Antibody variants against the sHSP domain of Dictyostelium hspI

The target is the sHSP domain of the mitochondrial small heat shock protein hspI from Dictyostelium discoideum. The site combines a basic loop at the start of the domain with strands that carry both lysines and hydrophobic side chains.

Target sequence: KTRGFRSPKTFINESDKGIEIRVELPGFSKENVKIDFSNGLLNIDALNKNTTIQQPSSNNQQVESQHQSLMEFKKSIKLPEDIDVSLIKAIMNNGILEISIPKNSYVKSTTINVQ

The binder is an antibody Fv with this starting sequence: VH: QVQLVQSGAEVKKPGASVKVSCKASGYTFTDKKMEWVRQAPRQGLEWMGEIDPEDGETWLNQKFKDRVTMTRDTSTSTVYMELSSLRSEDTAVYYCARDMGKMKHLYWGQGTLVTVSS VL: DIVMTQTPLSLSVTPGQPASISCRSSQSLSDKYGFGPLYWYLHKPGQPPQLLIYEAIHRAKGVPDRFSGSGSGTDFTLKISRVEAEDVGVYYCMQALTITPTFGGGTKVEIK

This is the structural model for those sequences.
Amino acid sequence: KTRGFRSPKTFINESDKGIEIRVELPGFSKENVKIDFSNGLLNIDALNKNTTIQQPSSNNQQVESQHQSLMEFKKSIKLPEDIDVSLIKAIMNNGILEISIPKNSYVKSTTINVQ
Amino acid sequence: QVQLVQSGAEVKKPGASVKVSCKASGYTFTDKKMEWVRQAPRQGLEWMGEIDPEDGETWLNQKFKDRVTMTRDTSTSTVYMELSSLRSEDTAVYYCARDMGKMKHLYWGQGTLVTVSS
Amino acid sequence: DIVMTQTPLSLSVTPGQPASISCRSSQSLSDKYGFGPLYWYLHKPGQPPQLLIYEAIHRAKGVPDRFSGSGSGTDFTLKISRVEAEDVGVYYCMQALTITPTFGGGTKVEIK
Repeated sequence: KTRGFRSPKTFINESDKGIEIRVELPGFSKENVKIDFSNGLLNIDALNKNTTIQQPSSNNQQVESQHQSLMEFKKSIKLPEDIDVSLIKAIMNNGILEISIPKNSYVKSTTINVQ
Repeated sequence: QVQLVQSGAEVKKPGASVKVSCKASGYTFTDKKMEWVRQAPRQGLEWMGEIDPEDGETWLNQKFKDRVTMTRDTSTSTVYMELSSLRSEDTAVYYCARDMGKMKHLYWGQGTLVTVSS
Repeated sequence: DIVMTQTPLSLSVTPGQPASISCRSSQSLSDKYGFGPLYWYLHKPGQPPQLLIYEAIHRAKGVPDRFSGSGSGTDFTLKISRVEAEDVGVYYCMQALTITPTFGGGTKVEIK
């Protein structure tokens, strides 16, 4: 157990073929997660609200509370210019989000026709 | 609905100790770490340390080394910060704040003024 | 400990005008992919501190969109697009990269 910051872990591996991102999101399902790309940023937003309130009403401050179960994750990842945005894929399994981001030179070749 | 209610203001002499309490409500007390931050007039905000209310483990800023103790009482959902060997520069407003992971210090207590004067 | 240096020390602003506050860290808070655990707080007179921005660029719950954070590495900026009377107070940046979080010295914002 380490001091302090407890946040979902994000692992990023970059190679000549592309970028592989793994985000640990326990308690989330794919319906809770939104991913978009704009202005060079990959934005990952996850929100799972589960609110249960048991608030003892005592002026003696006996408080048994199960109120806020806000599970929120936001992360913005800067991506290099040489990626193929159209081929980004994301898979969510067992609370782990895996994102695959191919680089242009790995995924396809393009013939340039001379007019 | 999350509330952190702190004990009242205190006036102390140099060399004394002060113990400030912070009572939590509106959530499961042991689910989140509690941190202490003070605001001194000339030094601004300073992080003092944190406590995990589940097992009582603490991490303390080395600046306060040996002078600060943090404890908790799970039966009353209360954390305590004790600062010993008080000096005039310890005059400050002391805040408890709940650690929210990436959104650190979203919820704060109302503050406790501790005045150290001879 | 990471030293956080804020500029300016104070700022006097006509209501409705923009404001910009700089925060520089003594070492990088981020890698090439991220922005870093950099936070902005507002400490209004008579109130506890209020979180404005987390992870350098994300607004906290309930914070108006006139506040924005930017930067990464060692250089970070808080911008207020249109300063309002309620924005008076002292603004602090904080890093949480290391075991002991540290705050900048603060920037006092006042209304002219």

Residues are numbered sequentially along each chain, not by an antibody convention. Every structure and binding outcome described here is computed rather than measured. Each round modifies, and is compared with, the best design so far, called the parent sequence.

Round 1. Light-chain aspartate 31 to asparagine, in CDR-L1, is predicted to give a worse binder. The aspartate only grazes target Lys78, and the variant cannot be placed reliably on the target. The substitution removes a negative charge near a lysine, but so marginal a contact does not establish the cause. The parent sequence is retained.

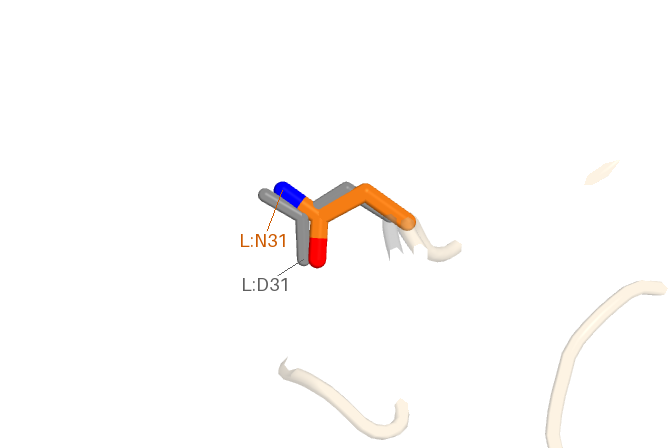
Light-chain aspartate 31 to asparagine, with the old side chain in gray and the new in orange; target residues, blue in close-ups, are too distant to appear here. Only one of the repeated predictions is pictured each time, with dashes for its possible hydrogen bonds; only those that persist from model to model count as bonds in the text.

Round 2. Heavy-chain lysine 33 to threonine (CDR-H1), tryptophan 59 to tyrosine (CDR-H2) and arginine 98 to leucine (CDR-H3) accompany light-chain histidine 58 to serine (CDR-L2). Predicted affinity sinks below that of the parent sequence. Beforehand, heavy-chain Lys33 hydrogen-bonds to the backbone of target Gly4, heavy-chain Trp59 rests on target Arg3, and light-chain His58 lies against target Lys74; heavy-chain Arg98 has no consistent partner. The variant yields no dependable complex, so the loss cannot be traced to one substitution. None is kept.

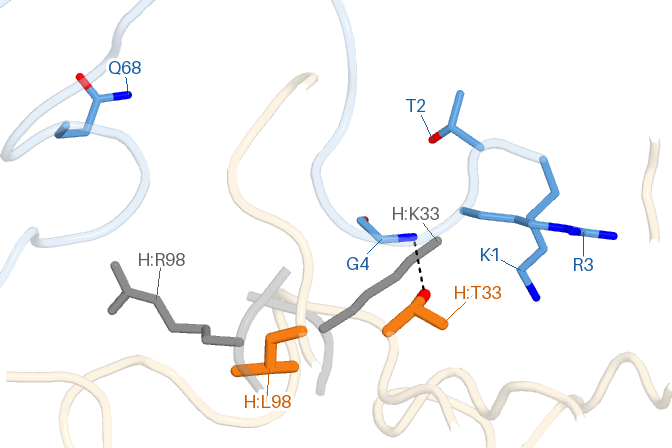
Heavy-chain lysine 33 to threonine and arginine 98 to leucine, with target Lys1 through Gly4 and Gln68.

Round 3. With heavy-chain arginine 98 to asparagine, the modelled grip is about as tight as before. Neither side chain engages the target steadily, yet the antibody shifts. Heavy-chain Thr30, Asp31 and Glu54 gain polar contacts with target Arg6, while heavy-chain Glu50 and Asp52 lose their salt bridges to target Arg3 and Lys1, respectively. These changes may offset each other, and the parent sequence stands.

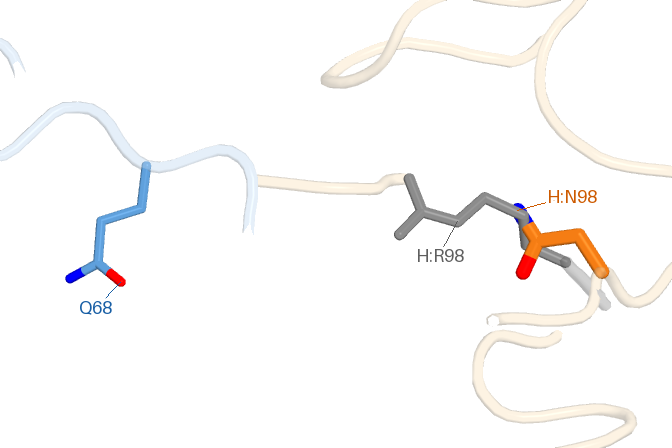
Heavy-chain arginine 98 to asparagine, with target Gln68.

Round 4. For light-chain lysine 32 to tryptophan, in CDR-L1, binding is expected to fall. The lysine forms a salt bridge with target Glu14, whereas the variant has no well-defined binding mode. This does not show that the salt bridge is needed, since the bulky indole may simply fit the loop poorly. Lysine stays.

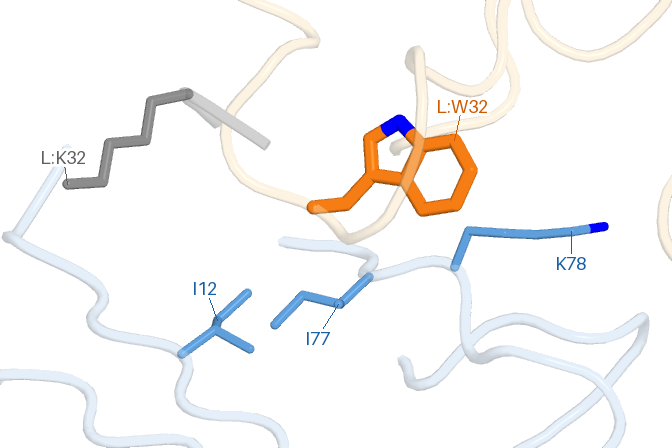
Light-chain lysine 32 to tryptophan, with the old binder superimposed on the new pose beside target Ile12, Ile77 and Lys78.

Round 5. Heavy-chain lysine 32 to tyrosine (CDR-H1) with lysine 102 to asparagine (CDR-H3) appears highly beneficial to predicted binding. Heavy-chain Lys102 sits near the like charge of target Lys75; the asparagine instead lies against target Phe73 and hydrogen-bonds to the backbone of target Lys74. Heavy-chain position 32 goes from no stable contact to brushing target Met71. The antibody moves, bringing heavy-chain Met100 onto target Leu70, Met71 and Glu72, while light-chain Tyr33 leaves target Ile77. Reduced repulsion from a basic surface is a plausible reason, although neither substitution is tested alone. Both enter the parent sequence.

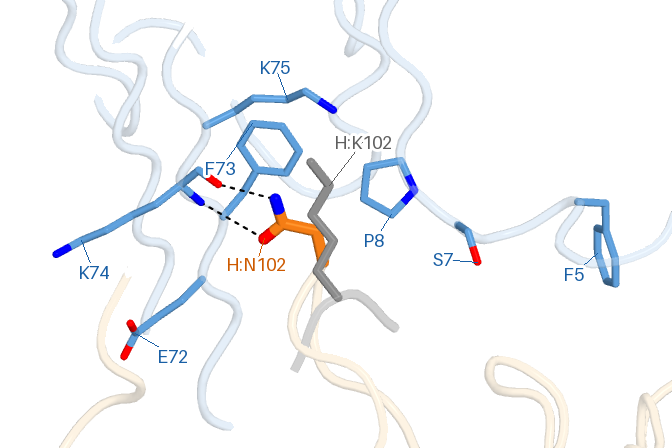
Heavy-chain lysine 102 to asparagine, with target residues including Phe73, Lys74 and Lys75.

Round 6. Heavy-chain methionine 100 to glutamine and glycine 101 to alanine (CDR-H3) join light-chain glycine 34 to threonine (CDR-L1) and tyrosine 54 to phenylalanine (framework). The prediction is a better binder. Heavy-chain Gln100 keeps the contact with target Met71 and exchanges the methionine's other packing for a hydrogen bond to the backbone of target Leu70. Heavy-chain Ala101 meets target Phe73, where glycine only skims target Glu72. Light-chain Thr34 makes glancing contacts and loses the glycine's backbone hydrogen bond to target Lys78, while either ring at light-chain position 54 rests on target Lys74. A closer fit of CDR-H3 along the strand may contribute, but the credit belongs to the set, which is carried forward whole.

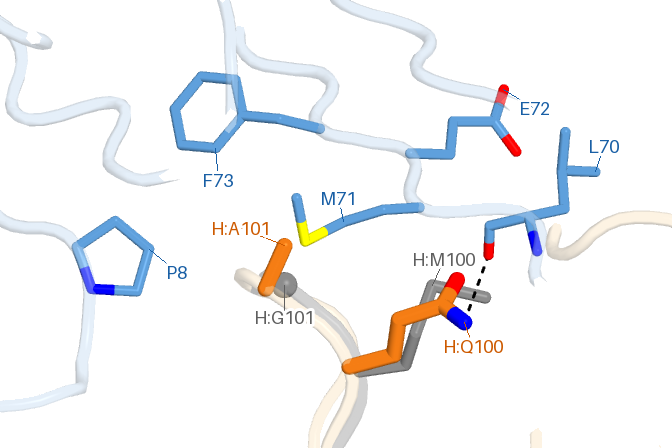
Heavy-chain methionine 100 to glutamine and glycine 101 to alanine, with target Pro8 and Leu70 through Phe73.

Round 7. With heavy-chain lysine 33 to proline, computed affinity rises above that of the parent sequence. The lysine now lies near the positive charge of target Arg3, whereas proline is uncharged and sits against target Arg6. Heavy-chain Trp47 gains packing with target Arg3, heavy-chain Asp52 moves from target Phe5 to Lys1, and heavy-chain Gln100 adds a hydrogen bond to the backbone of target Glu72. Relief of repulsion probably helps the basic loop settle; threonine also removes this charge in round 2, but other substitutions there obscure its effect. Proline is adopted.

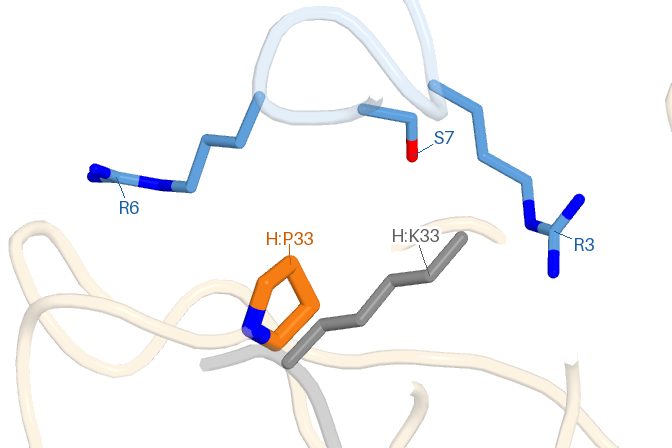
Heavy-chain lysine 33 to proline, with target Arg3, Arg6 and Ser7.

Round 8. Heavy-chain tryptophan 59 to arginine and asparagine 102 to glutamine accompany light-chain threonine 34 to leucine and lysine 61 to serine (CDR-L2). The modelled grip is looser than before. Heavy-chain Trp59 covers target Lys1, Thr2 and Arg3, but arginine finds no lasting partner, and in the shifted complex heavy-chain Glu35 and Trp47 also release target Arg3. Heavy-chain Gln102 preserves the asparagine's contacts and reaches target Pro8. Light-chain Leu34 meets target Ile12, and light-chain Ser61 hydrogen-bonds to target Glu72. Losses at the basic loop may outweigh these gains. The set is discarded.

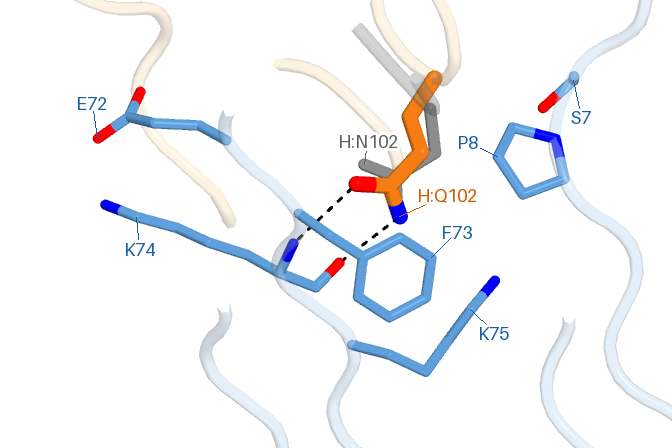
Heavy-chain asparagine 102 to glutamine, with target Ser7, Pro8 and Glu72 through Lys75.

Round 9. For light-chain phenylalanine 35 to proline (CDR-L1) with lysine 61 to serine, binding is expected to hold. Proline gives up the ring's contacts with target Leu41, Ser76 and Lys78. Serine touches target Leu70 more lightly than lysine does, but removes a positive charge near target Lys49. The effects may cancel, or both may be small. The parent sequence is unchanged.

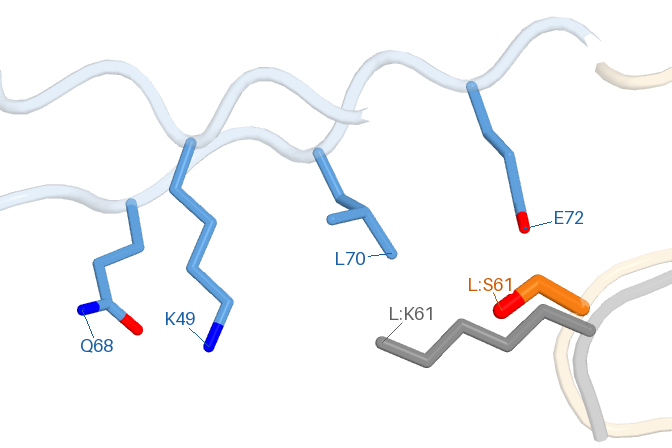
Light-chain lysine 61 to serine, with target Lys49, Gln68, Leu70 and Glu72.

Round 10. The heavy chain receives aspartate 31 to arginine (CDR-H1), tryptophan 59 to aspartate, glutamine 100 to arginine and asparagine 102 to tryptophan. The combination appears severely detrimental to predicted binding. Every new side chain finds a partner: heavy-chain Arg31 meets target Phe5, heavy-chain Asp59 forms a salt bridge with target Arg3, heavy-chain Arg100 reaches target His67 and Gln68, and heavy-chain Trp102 spreads across target Phe5 through Pro8, Glu72 and Phe73. However, the substituted CDR-H3 residues no longer bond to the backbone of target Leu70 and Lys74. The antibody also shifts, parting heavy-chain Glu35 and Trp47 from target Arg3. The larger residues may impose a less favorable arrangement, though no single cause is isolated. None is kept.

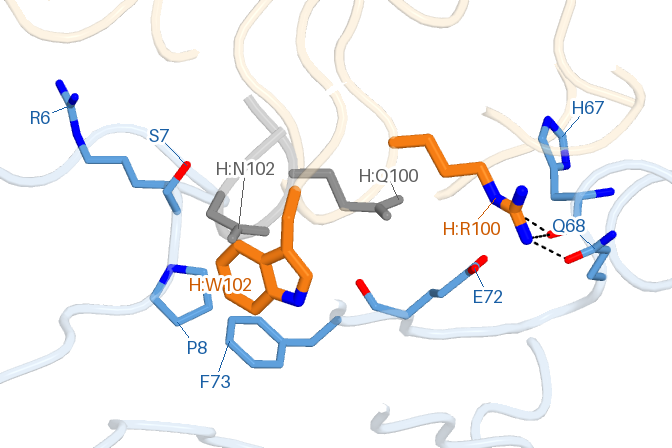
Heavy-chain asparagine 102 to tryptophan and glutamine 100 to arginine, with target residues including Arg6, Pro8, His67, Gln68 and Phe73.

Round 11. Light-chain lysine 32 to aspartate is predicted to be a neutral change. The salt bridge to target Glu14 disappears, and aspartate only brushes target Lys78. That bridge therefore seems dispensable, which points toward the tryptophan itself as the difficulty in round 4. The parent sequence keeps lysine.

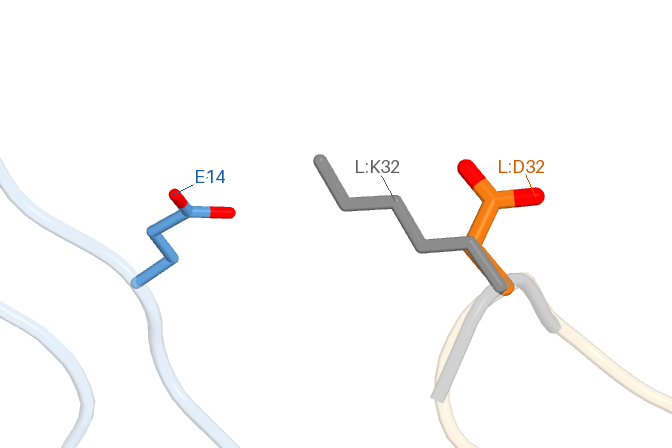
Light-chain lysine 32 to aspartate, with target Glu14.

Round 12. With heavy-chain alanine 101 to isoleucine, predicted affinity stays level with that of the parent sequence. The larger side chain extends from target Phe73 to Pro8, Phe28 and Met71. Meanwhile, light-chain contacts rearrange, including loss of the hydrogen bond from light-chain Ser72 to target Lys78. The hydrophobic patch seems to accept extra bulk without a net reward, and alanine remains.

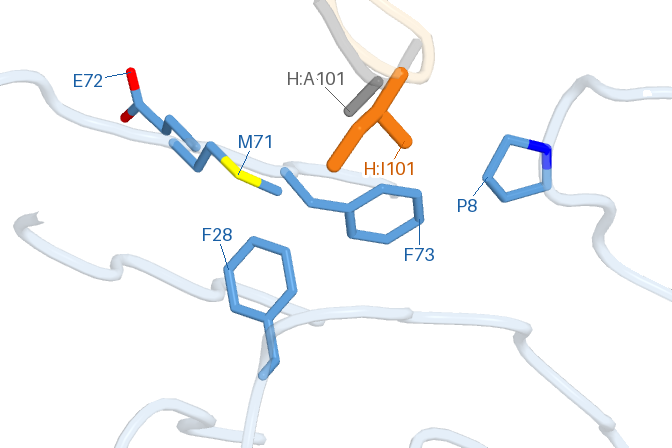
Heavy-chain alanine 101 to isoleucine, with target Pro8, Phe28 and Met71 through Phe73.

Round 13. Heavy-chain glutamate 54 to lysine (CDR-H2) and tryptophan 59 to arginine join light-chain aspartate 31 to threonine and isoleucine 99 to aspartate (CDR-L3). The computed grip loosens. At heavy-chain position 54, a salt bridge with target Arg6 becomes a meeting of like charges. Heavy-chain Arg59 lies against target Phe5 instead of Lys1 through Arg3, light-chain Asp99 loses the backbone hydrogen bond to target Arg3, and light-chain Thr31 merely grazes target Lys78. Heavy-chain Glu35, Trp47 and Glu50 also lose contacts with target Arg3. Added positive charge in CDR-H2 plausibly dislodges the basic loop, although the light-chain substitutions may contribute. The parent sequence stands.

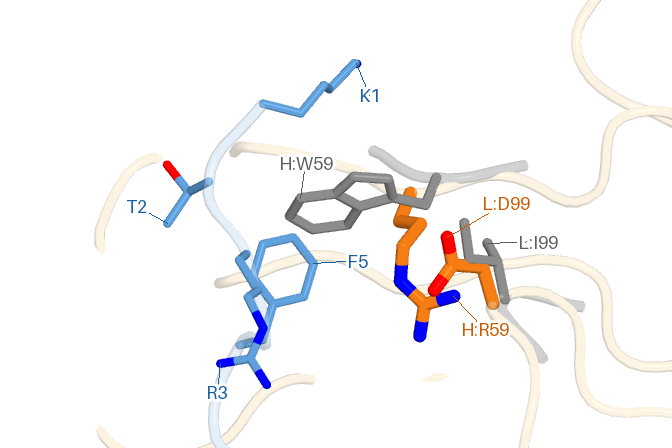
Heavy-chain tryptophan 59 to arginine and light-chain isoleucine 99 to aspartate, with target Lys1, Thr2, Arg3 and Phe5.

Round 14. For light-chain tyrosine 33 to isoleucine, in CDR-L1, binding is expected to fall. Both residues contact target Ile12 and Glu14 and pair backbone to backbone with target Lys78. Isoleucine also reaches target Ile19 and Ile77, but cannot reproduce the tyrosine's hydrogen bond to target Glu14. The polar-tipped ring probably suits this partly charged surface better than a purely aliphatic group. Tyrosine is retained.

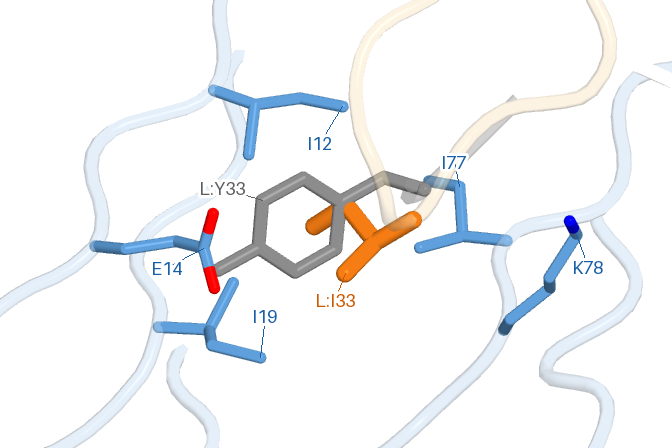
Light-chain tyrosine 33 to isoleucine, with target Ile12, Glu14, Ile19, Ile77 and Lys78.

Round 15. Light-chain threonine 34 to glutamine appears inconsequential for predicted binding. In place of the threonine's faint contacts, glutamine rests on target Ile12 and hydrogen-bonds to target Lys75. Heavy-chain Gln100, however, loses its contacts with target Met71 and the Glu72 backbone, possibly offsetting the gain. Threonine stays.

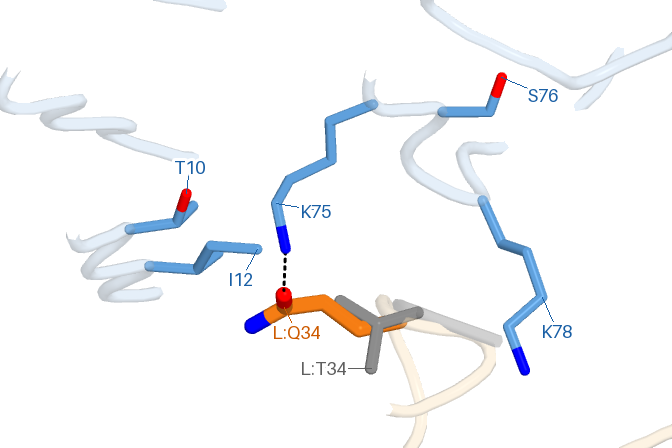
Light-chain threonine 34 to glutamine, with target Thr10, Ile12, Lys75, Ser76 and Lys78.

Round 16. Heavy-chain proline 33 to glycine accompanies light-chain threonine 34 to leucine, phenylalanine 54 to tyrosine and isoleucine 99 to glycine. The prediction is a roughly equivalent binder. Heavy-chain Gly33 has little of the proline's contact with target Arg6, and heavy-chain Gln100 releases target Leu70 and Met71. Conversely, light-chain Leu34 meets target Ile12, and light-chain Tyr54 adds hydrogen bonds to target Glu72 and the Lys74 backbone. Light-chain Gly99 preserves the backbone bond to target Arg3. Gains and losses seem to balance, and the set is not adopted.

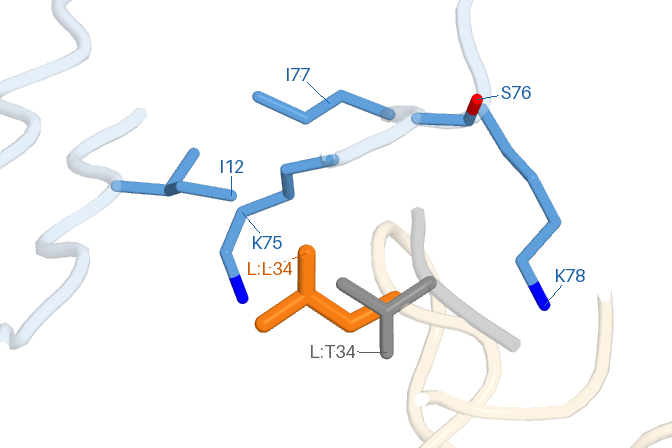
Light-chain threonine 34 to leucine, with target Ile12 and Lys75 through Lys78.

The best design is the product of round 7, which has a confidently modelled interface and is predicted to bind far better than the start. It carries heavy-chain Tyr32, Pro33, Gln100, Ala101 and Asn102, with light-chain Thr34 and Phe54.

Final sequence: VH: QVQLVQSGAEVKKPGASVKVSCKASGYTFTDYPMEWVRQAPRQGLEWMGEIDPEDGETWLNQKFKDRVTMTRDTSTSTVYMELSSLRSEDTAVYYCARDQANMKHLYWGQGTLVTVSS VL: DIVMTQTPLSLSVTPGQPASISCRSSQSLSDKYTFGPLYWYLHKPGQPPQLLIFEAIHRAKGVPDRFSGSGSGTDFTLKISRVEAEDVGVYYCMQALTITPTFGGGTKVEIK

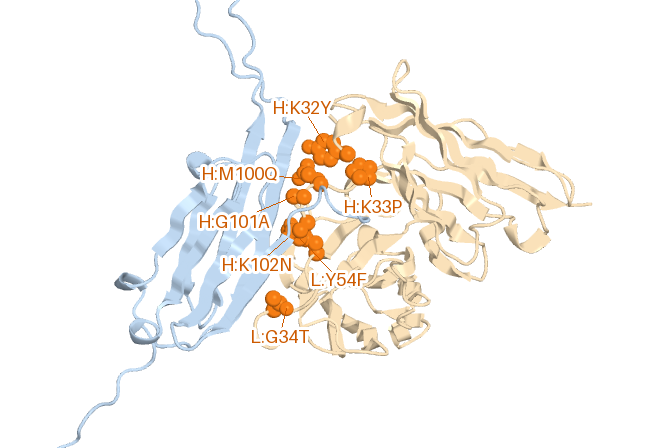
The final complex, with the target in pale blue, the binder in pale orange and side chains that differ from the start as orange spheres.

The predictions favor an acidic and aromatic surface around target Lys1, Arg3 and Arg6. Heavy-chain Glu35, Glu50, Asp52, Glu54, Asp55 and Glu57 supply the salt bridges, heavy-chain Trp47 and Trp59 supply packing, and heavy-chain position 33 does well uncharged. Along target Leu70 through Lys75, they favor neutral amides at heavy-chain positions 100 and 102 that can bond to the backbone, with alanine or isoleucine between them against target Phe73. On the light chain, they favor Tyr33, which engages target Ile12, Glu14 and Lys78, and aspartate over asparagine at position 31, for reasons the contacts leave unclear.

The predictions disfavor positive charge facing the basic loop or target Lys75, and tryptophan at light-chain position 32. Every variant lacking heavy-chain Trp59 also fares worse, although that residue is never changed alone. Larger side chains that add local contacts bring no predicted gain in several variants where contacts elsewhere give way, so a substitution is best judged across the whole interface.